# A helical minibinder against a Rhizobium peptidase A2 domain

## The starting interface

The starting design was a 63-residue helical minibinder, set against the strands and adjoining loops of a Rhizobium peptidase A2 domain-containing protein.

Target sequence: MPKTLTLTRPTDTDLIKVPLWIINPATGAAQQFLADLDTGNDHTCIHPRTLQQIGLVPNGRHLPIHGVTASSVAQVATVSLGMHMDNGHQITVNSHEVAVLDSINCDILMGRDFLQWCDVSLRRGGTTTLTFD

Starting binder: MKMTPEELREELRKLAREAKKEGDDNIDITFSLAILINEYNKEGLIDLKEGFKVQREVMKEAQ

Co-folded model of the target and the binder:
Amino acid sequence: MPKTLTLTRPTDTDLIKVPLWIINPATGAAQQFLADLDTGNDHTCIHPRTLQQIGLVPNGRHLPIHGVTASSVAQVATVSLGMHMDNGHQITVNSHEVAVLDSINCDILMGRDFLQWCDVSLRRGGTTTLTFD
Amino acid sequence: MKMTPEELREELRKLAREAKKEGDDNIDITFSLAILINEYNKEGLIDLKEGFKVQREVMKEAQ
Repeated sequence: MPKTLTLTRPTDTDLIKVPLWIINPATGAAQQFLADLDTGNDHTCIHPRTLQQIGLVPNGRHLPIHGVTASSVAQVATVSLGMHMDNGHQITVNSHEVAVLDSINCDILMGRDFLQWCDVSLRRGGTTTLTFD
Repeated sequence: MKMTPEELREELRKLAREAKKEGDDNIDITFSLAILINEYNKEGLIDLKEGFKVQREVMKEAQ
């Protein structure tokens, strides 16, 4: 059966917020955050404060980031991700590498590196669904 | 009303064994336990730090 997560936004121009669990793969500690869904970004990004809340540090690798106004190098962190679906099923992604950026306006920015695993349905009237499998 | 670490441990053991029987892998089991720990914390029954400590113990035993 397909696993579906239904997301609601207040208006059609508001950002799509995804409830996303960030899991420390070494300790199992996990907390839920609201991620911004961003089809325009090829990398999922995490704010350093979000990493700190789950006891994670960057893994020592670096990733070049080319922004509109500047280029930089982001540290990388390895996290596991979890989503609780509409019907109570769950999806996990183990040991996913994300860019660590303090310049994002959210806890997590969910990019195409994650979205490639699902279908995204964006409907007028504020309804969005993510469908896995 | 607070939940003792022993009560939490038994609850998490039960959930982990059930999940393992269903074929869940370690990350899926870890996530299921983390959800329950967060729910109990929201209800004021446990502290998150204590909850995740018990979770690590249960996951180690389940190997």

All structures and binding effects described here were computed, and none has been tested by experiment.

On binder helix 2, I27 touched target I23, S80, T92 and N94, while F31 lay across target W21, I23, G82, M83, Q90 and T92. Binder I35 and N38 also met W21, and binder T30 met target G28. Hydrogen bonds joined binder D28 to target Q90 and T92, binder S32 to Q90, and N38 to the backbone of target A30.

On helix 3, F52 covered target A29 and A30, Q55 hydrogen-bonded to the backbone of target G28, and R56 rested against target T27. Each mutant carried swaps in the binder and was compared with the template, the best design up to that point.

## The edges of the interface

N38S was predicted to be harmful. Serine still touched target W21 but lost the hydrogen bond to the backbone of target A30, probably because it was too short to reach. The starting design remained the template.

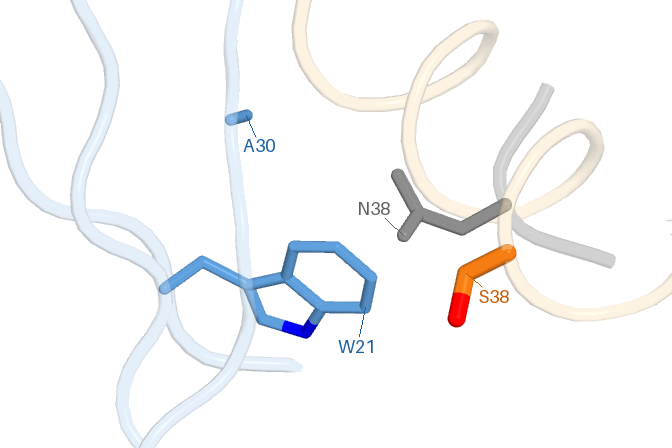
N38S near target W21 and A30, with the old side chain gray, the new one orange and target residues blue. Only one of the repeated predictions is pictured each time, with dashes for its possible hydrogen bonds; a bond that most other predictions lack is treated as absent in the text.

I27V made the binder much less likely to bind, by the model. Isoleucine had lain against target I23, S80, T92 and N94, whereas the valine mutant could not be placed reliably. Losing a single carbon may have left this patch underfilled.

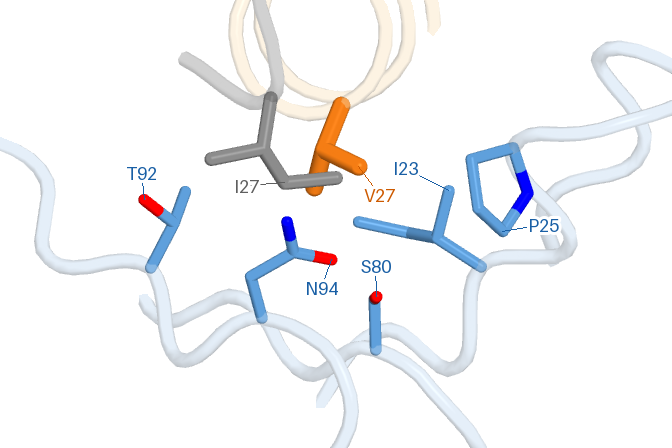
I27V with target I23, P25, S80, T92 and N94.

The model judged N38Y harmful and found no dependable binding arrangement. Tyrosine can form hydrogen bonds, but its hydroxyl lies at the far end of a ring, perhaps too far out to reproduce asparagine's bond to target A30.

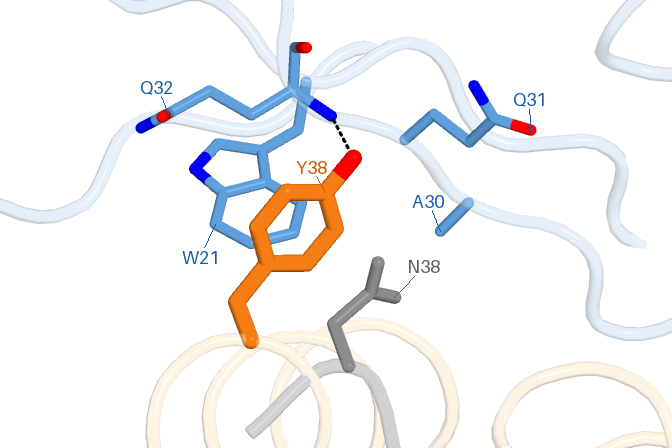
N38Y beside target W21, A30, Q31 and Q32.

With F52M on helix 3, binding was predicted to be far less likely, and the binder's position became uncertain. Phenylalanine had covered target A29 and A30. Such small residues leave a shallow surface, which plausibly suits a flat ring better than a flexible chain.

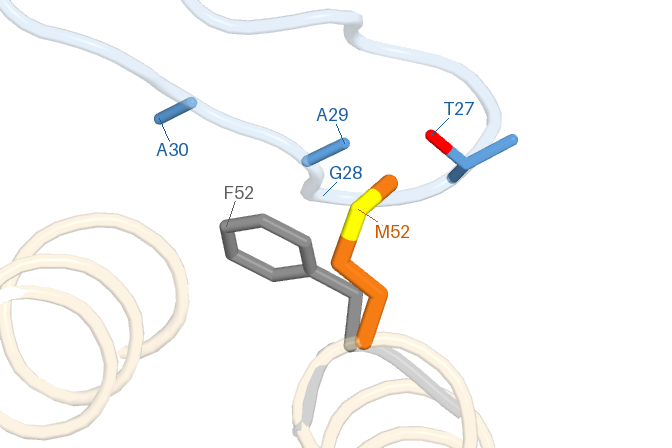
F52M overlaid on the template's pose, with target T27, G28, A29 and A30.

F52I was predicted to be very harmful too, again without a trustworthy complex. Isoleucine is hydrophobic but branches close to the backbone, so hydrophobicity alone seemed insufficient for covering the target's two alanines.

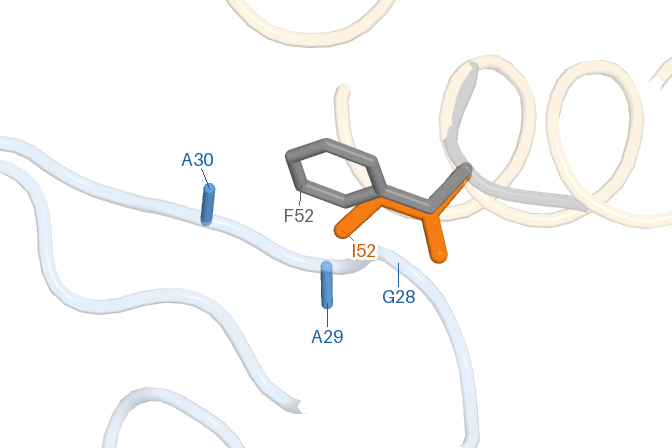
F52I superimposed on the template's pose, near target G28, A29 and A30.

Together, N38L and Q55M left the binder much less likely to bind, by the model, and no reliable pose emerged. Both replaced amides with nonpolar groups unable to keep the hydrogen bonds to the target backbone at A30 and G28. Their separate effects were unknown, and neither was kept.

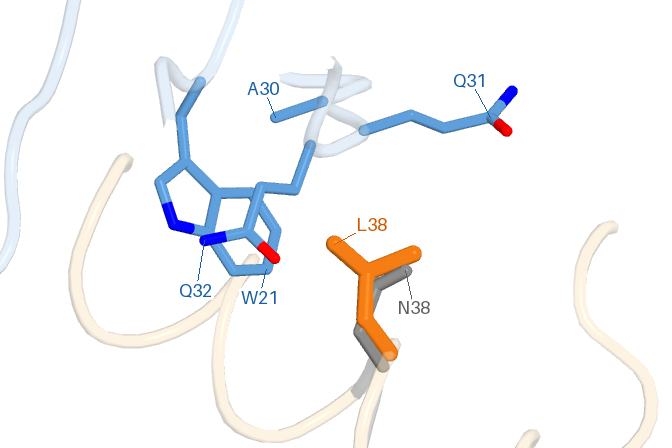
N38L shown in the template's pose, with target W21, A30, Q31 and Q32.

## The strand face and its neighboring loops

I27M was predicted to be helpful, and this mutant became the template. Methionine retained the contacts with target I23, S80, T92 and N94 and also reached P25 in a loop. Taken with the valine result, this suggested that the site rewarded nonpolar reach. In the new template, binder F31 and I35 also touched target H84.

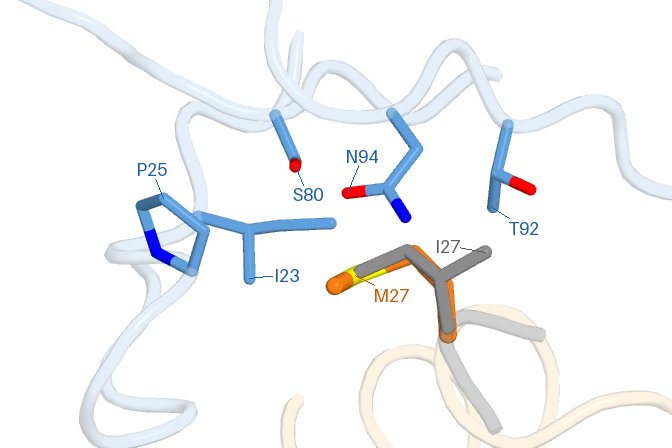
I27M among target I23, P25, S80, T92 and N94.

For F52N, the model indicated a much lower likelihood of binding. Asparagine still met target A29 but no longer A30, consistent with a small polar group covering less of the surface than the ring had.

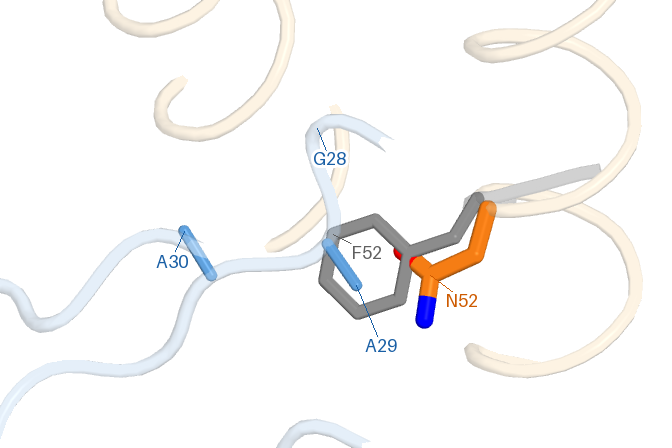
F52N opposite target G28, A29 and A30.

F31W was predicted to be strongly harmful. Phenylalanine had sat at the center of the interface, among target W21, I23, G82, M83, H84, Q90 and T92. The mutant had no well-defined placement, possibly because this space could not take tryptophan's larger ring system.

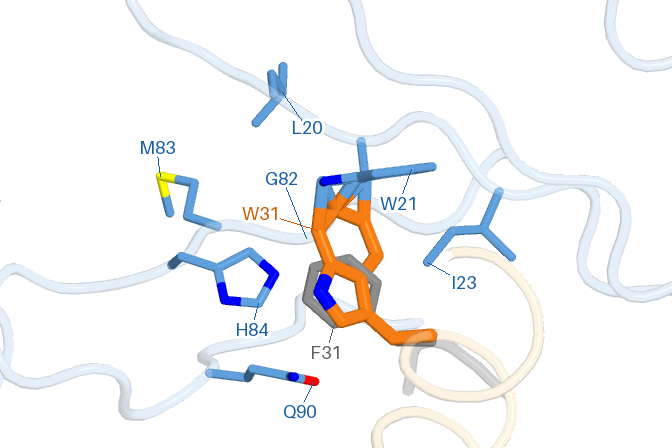
F31W with target L20, W21, I23, G82, M83, H84 and Q90.

Combining M27K with I35L made binding far less likely, by the model, and left the pose unresolved. Lysine brought a charge to the position facing target I23 and P25, while leucine changed the branching next to target W21 and H84. Either could have been responsible.

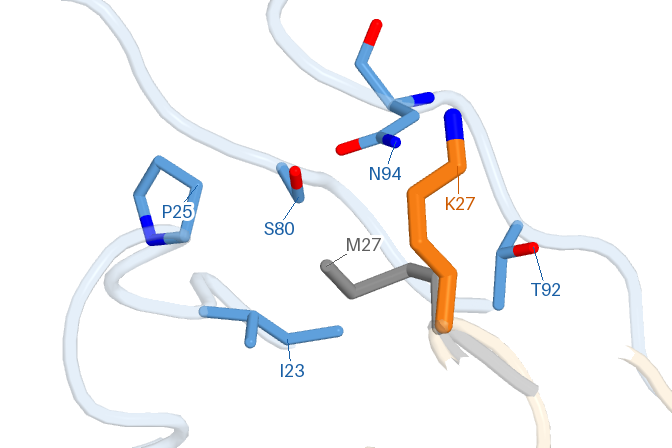
M27K mapped onto the template's pose, with target I23, P25, S80, T92 and N94.

Q55E was very harmful in the prediction, which gave no credible complex. Glutamine had hydrogen-bonded to the backbone of target G28. Glutamate has nearly the same shape but is negatively charged and cannot donate a hydrogen bond, a likely mismatch if the partner was the backbone carbonyl.

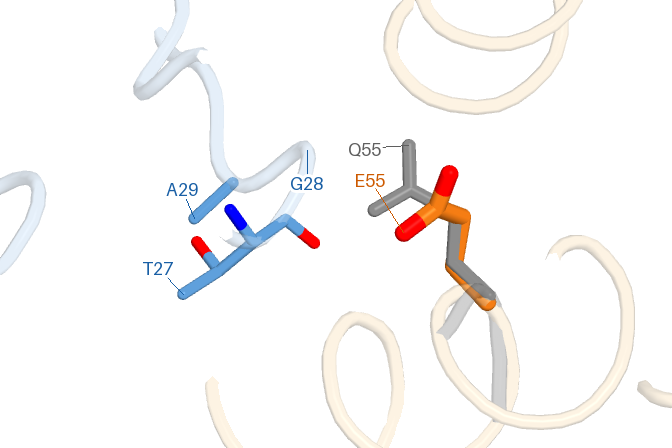
Q55E placed in the template's pose, near target T27, G28 and A29.

The I35V mutant was more likely to bind, by the model, and replaced the template. Valine touched target W21 and H84 just as isoleucine had, so the contacts did not explain the gain. The smaller side chain may have fitted more easily beside these rings.

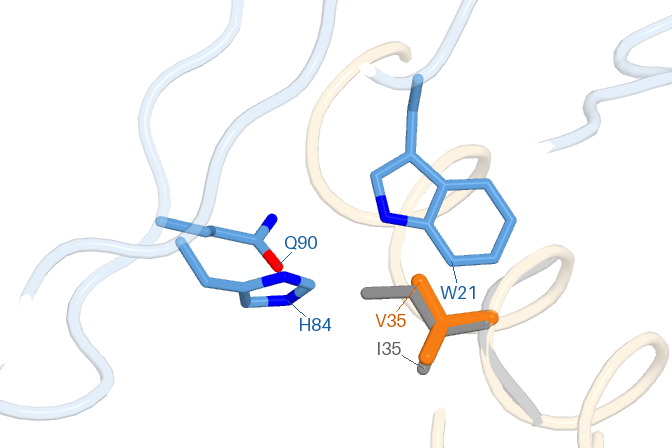
I35V next to target W21, H84 and Q90.

## Around target G28 and W21

T30I and N38H, made together, were predicted to be helpful, and both were carried forward. Isoleucine met target G28 as threonine had, but with a wholly nonpolar side chain. Histidine preserved the contact with target W21 and the bond to the A30 backbone, and it also reached target Q31. Binder F52 now touched target G28 as well. The benefit could not be assigned to either swap alone.

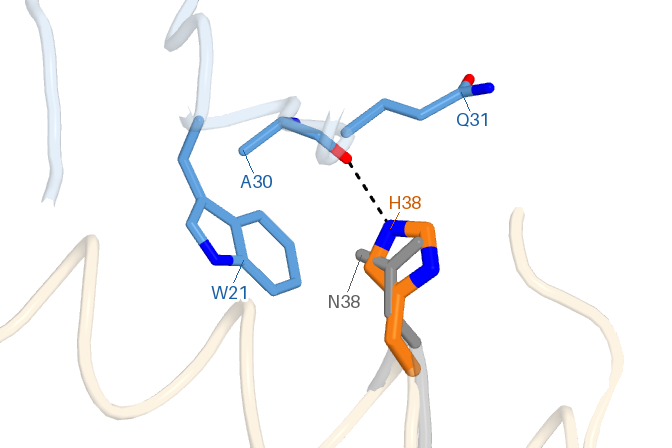
N38H with target W21, A30 and Q31.

The mutant carrying M27D and H38N was less likely to bind, by the model. Aspartate hydrogen-bonded to target N94 but gave up I23, P25, S80 and T92. Asparagine kept the bond to target A30 but lost target Q31. The new hydrogen bond apparently did not offset these combined losses, and the template was unchanged.

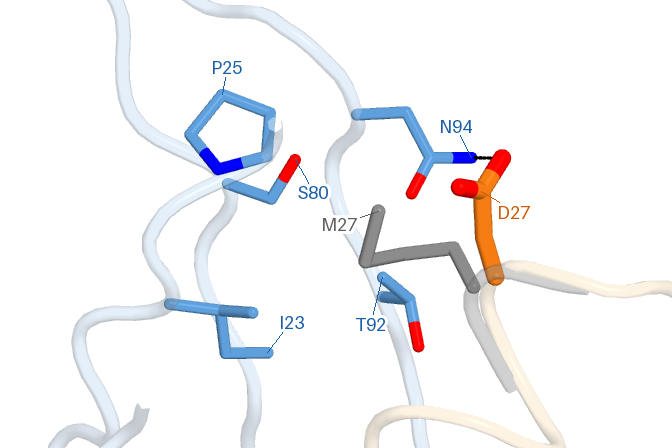
M27D facing target I23, P25, S80, T92 and N94.

F52L was predicted to do considerable harm. Where phenylalanine had spanned target G28, A29 and A30, leucine touched only A29, and binder H38 lost its contact with target Q31. The ring may therefore have helped seat helix 2 as well as its own helix.

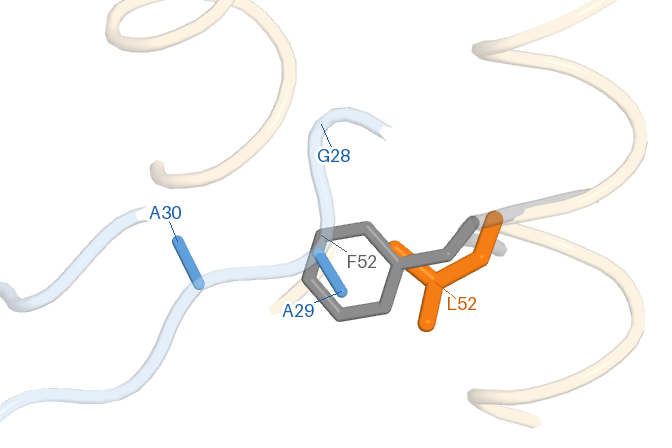
F52L alongside target G28, A29 and A30.

Pairing I30L with Q55E made the binder far less likely to bind, by the model, with no convincing placement. Both positions had faced target G28. Because Q55E alone had been very harmful in an earlier template, this mutant revealed little about the leucine.

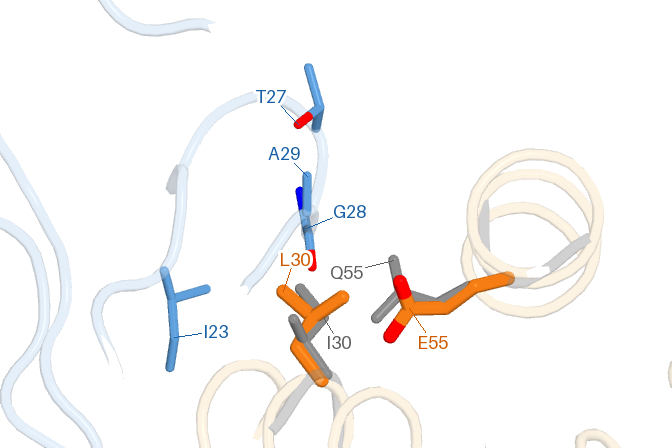
Q55E and I30L overlaid on the template's pose, with target I23, T27, G28 and A29.

D28F with V35E was predicted to be highly harmful. Phenylalanine touched target Q90 but lost the hydrogen bonds that binder D28 had made to Q90, through its backbone, and to T92. Glutamate stayed against target W21 and H84 and bonded to H84 and Q90, while binder F31 lost contact with H84. The cost may have come from the broken bonds, from a charge beside the tryptophan, or from both.

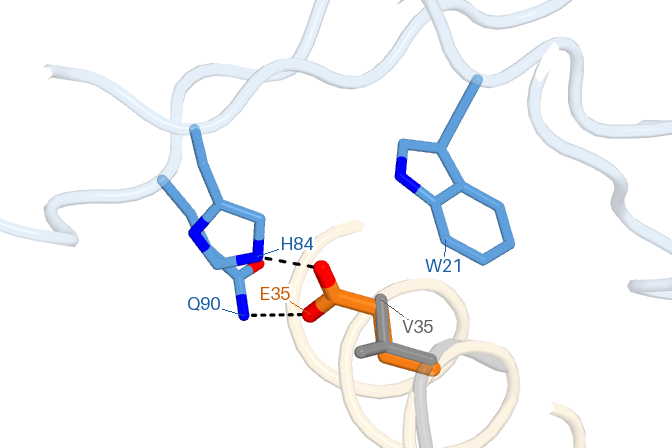
V35E near target W21, H84 and Q90.

F31L was predicted to be harmless, leaving the likelihood of binding about the same. Leucine kept all of phenylalanine's target partners except M83, suggesting that this site needed a nonpolar group of suitable size but not necessarily a ring. The template retained F31.

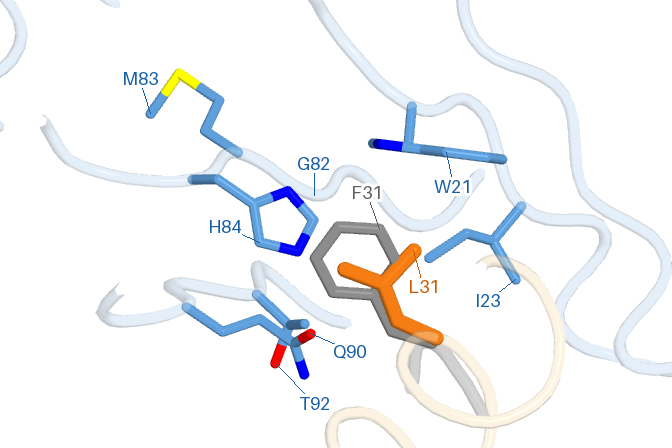
F31L among target W21, I23, G82, M83, H84, Q90 and T92.

## The interface as a whole

The best design carried I27M, T30I, I35V and N38H. By the model, it was far more likely to bind than the starting design, and its interface was predicted with confidence.

Final binder: MKMTPEELREELRKLAREAKKEGDDNMDIIFSLAVLIHEYNKEGLIDLKEGFKVQREVMKEAQ

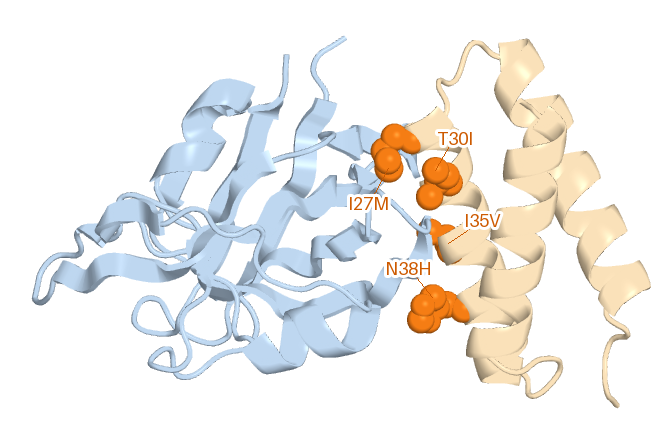
The final complex, with the target pale blue, the binder pale orange and side chains that differ from the start as orange spheres.

Along the target's strands, the predictions favored nonpolar side chains of well-matched size: methionine at binder position 27, reaching target I23 and P25, phenylalanine or leucine at the central position 31, and a compact valine at 35 beside target W21 and H84. Over target G28 to A30, they favored phenylalanine at binder position 52 above every alternative tried.

Around this packing, the predictions favored side chains able to hydrogen-bond to the target backbone, namely glutamine at binder position 55 and histidine or asparagine at 38. Histidine was preferred in combination with isoleucine at binder position 30. The best design also kept the bonds from binder D28 and S32 to target Q90, though neither residue was varied alone.

The swaps to avoid, according to the model, were valine at binder position 27, tryptophan at 31, serine or tyrosine at 38, nonaromatic residues at 52 and glutamate at 55. Charges at 27 or 35 were also disfavored, although that evidence came only from paired swaps.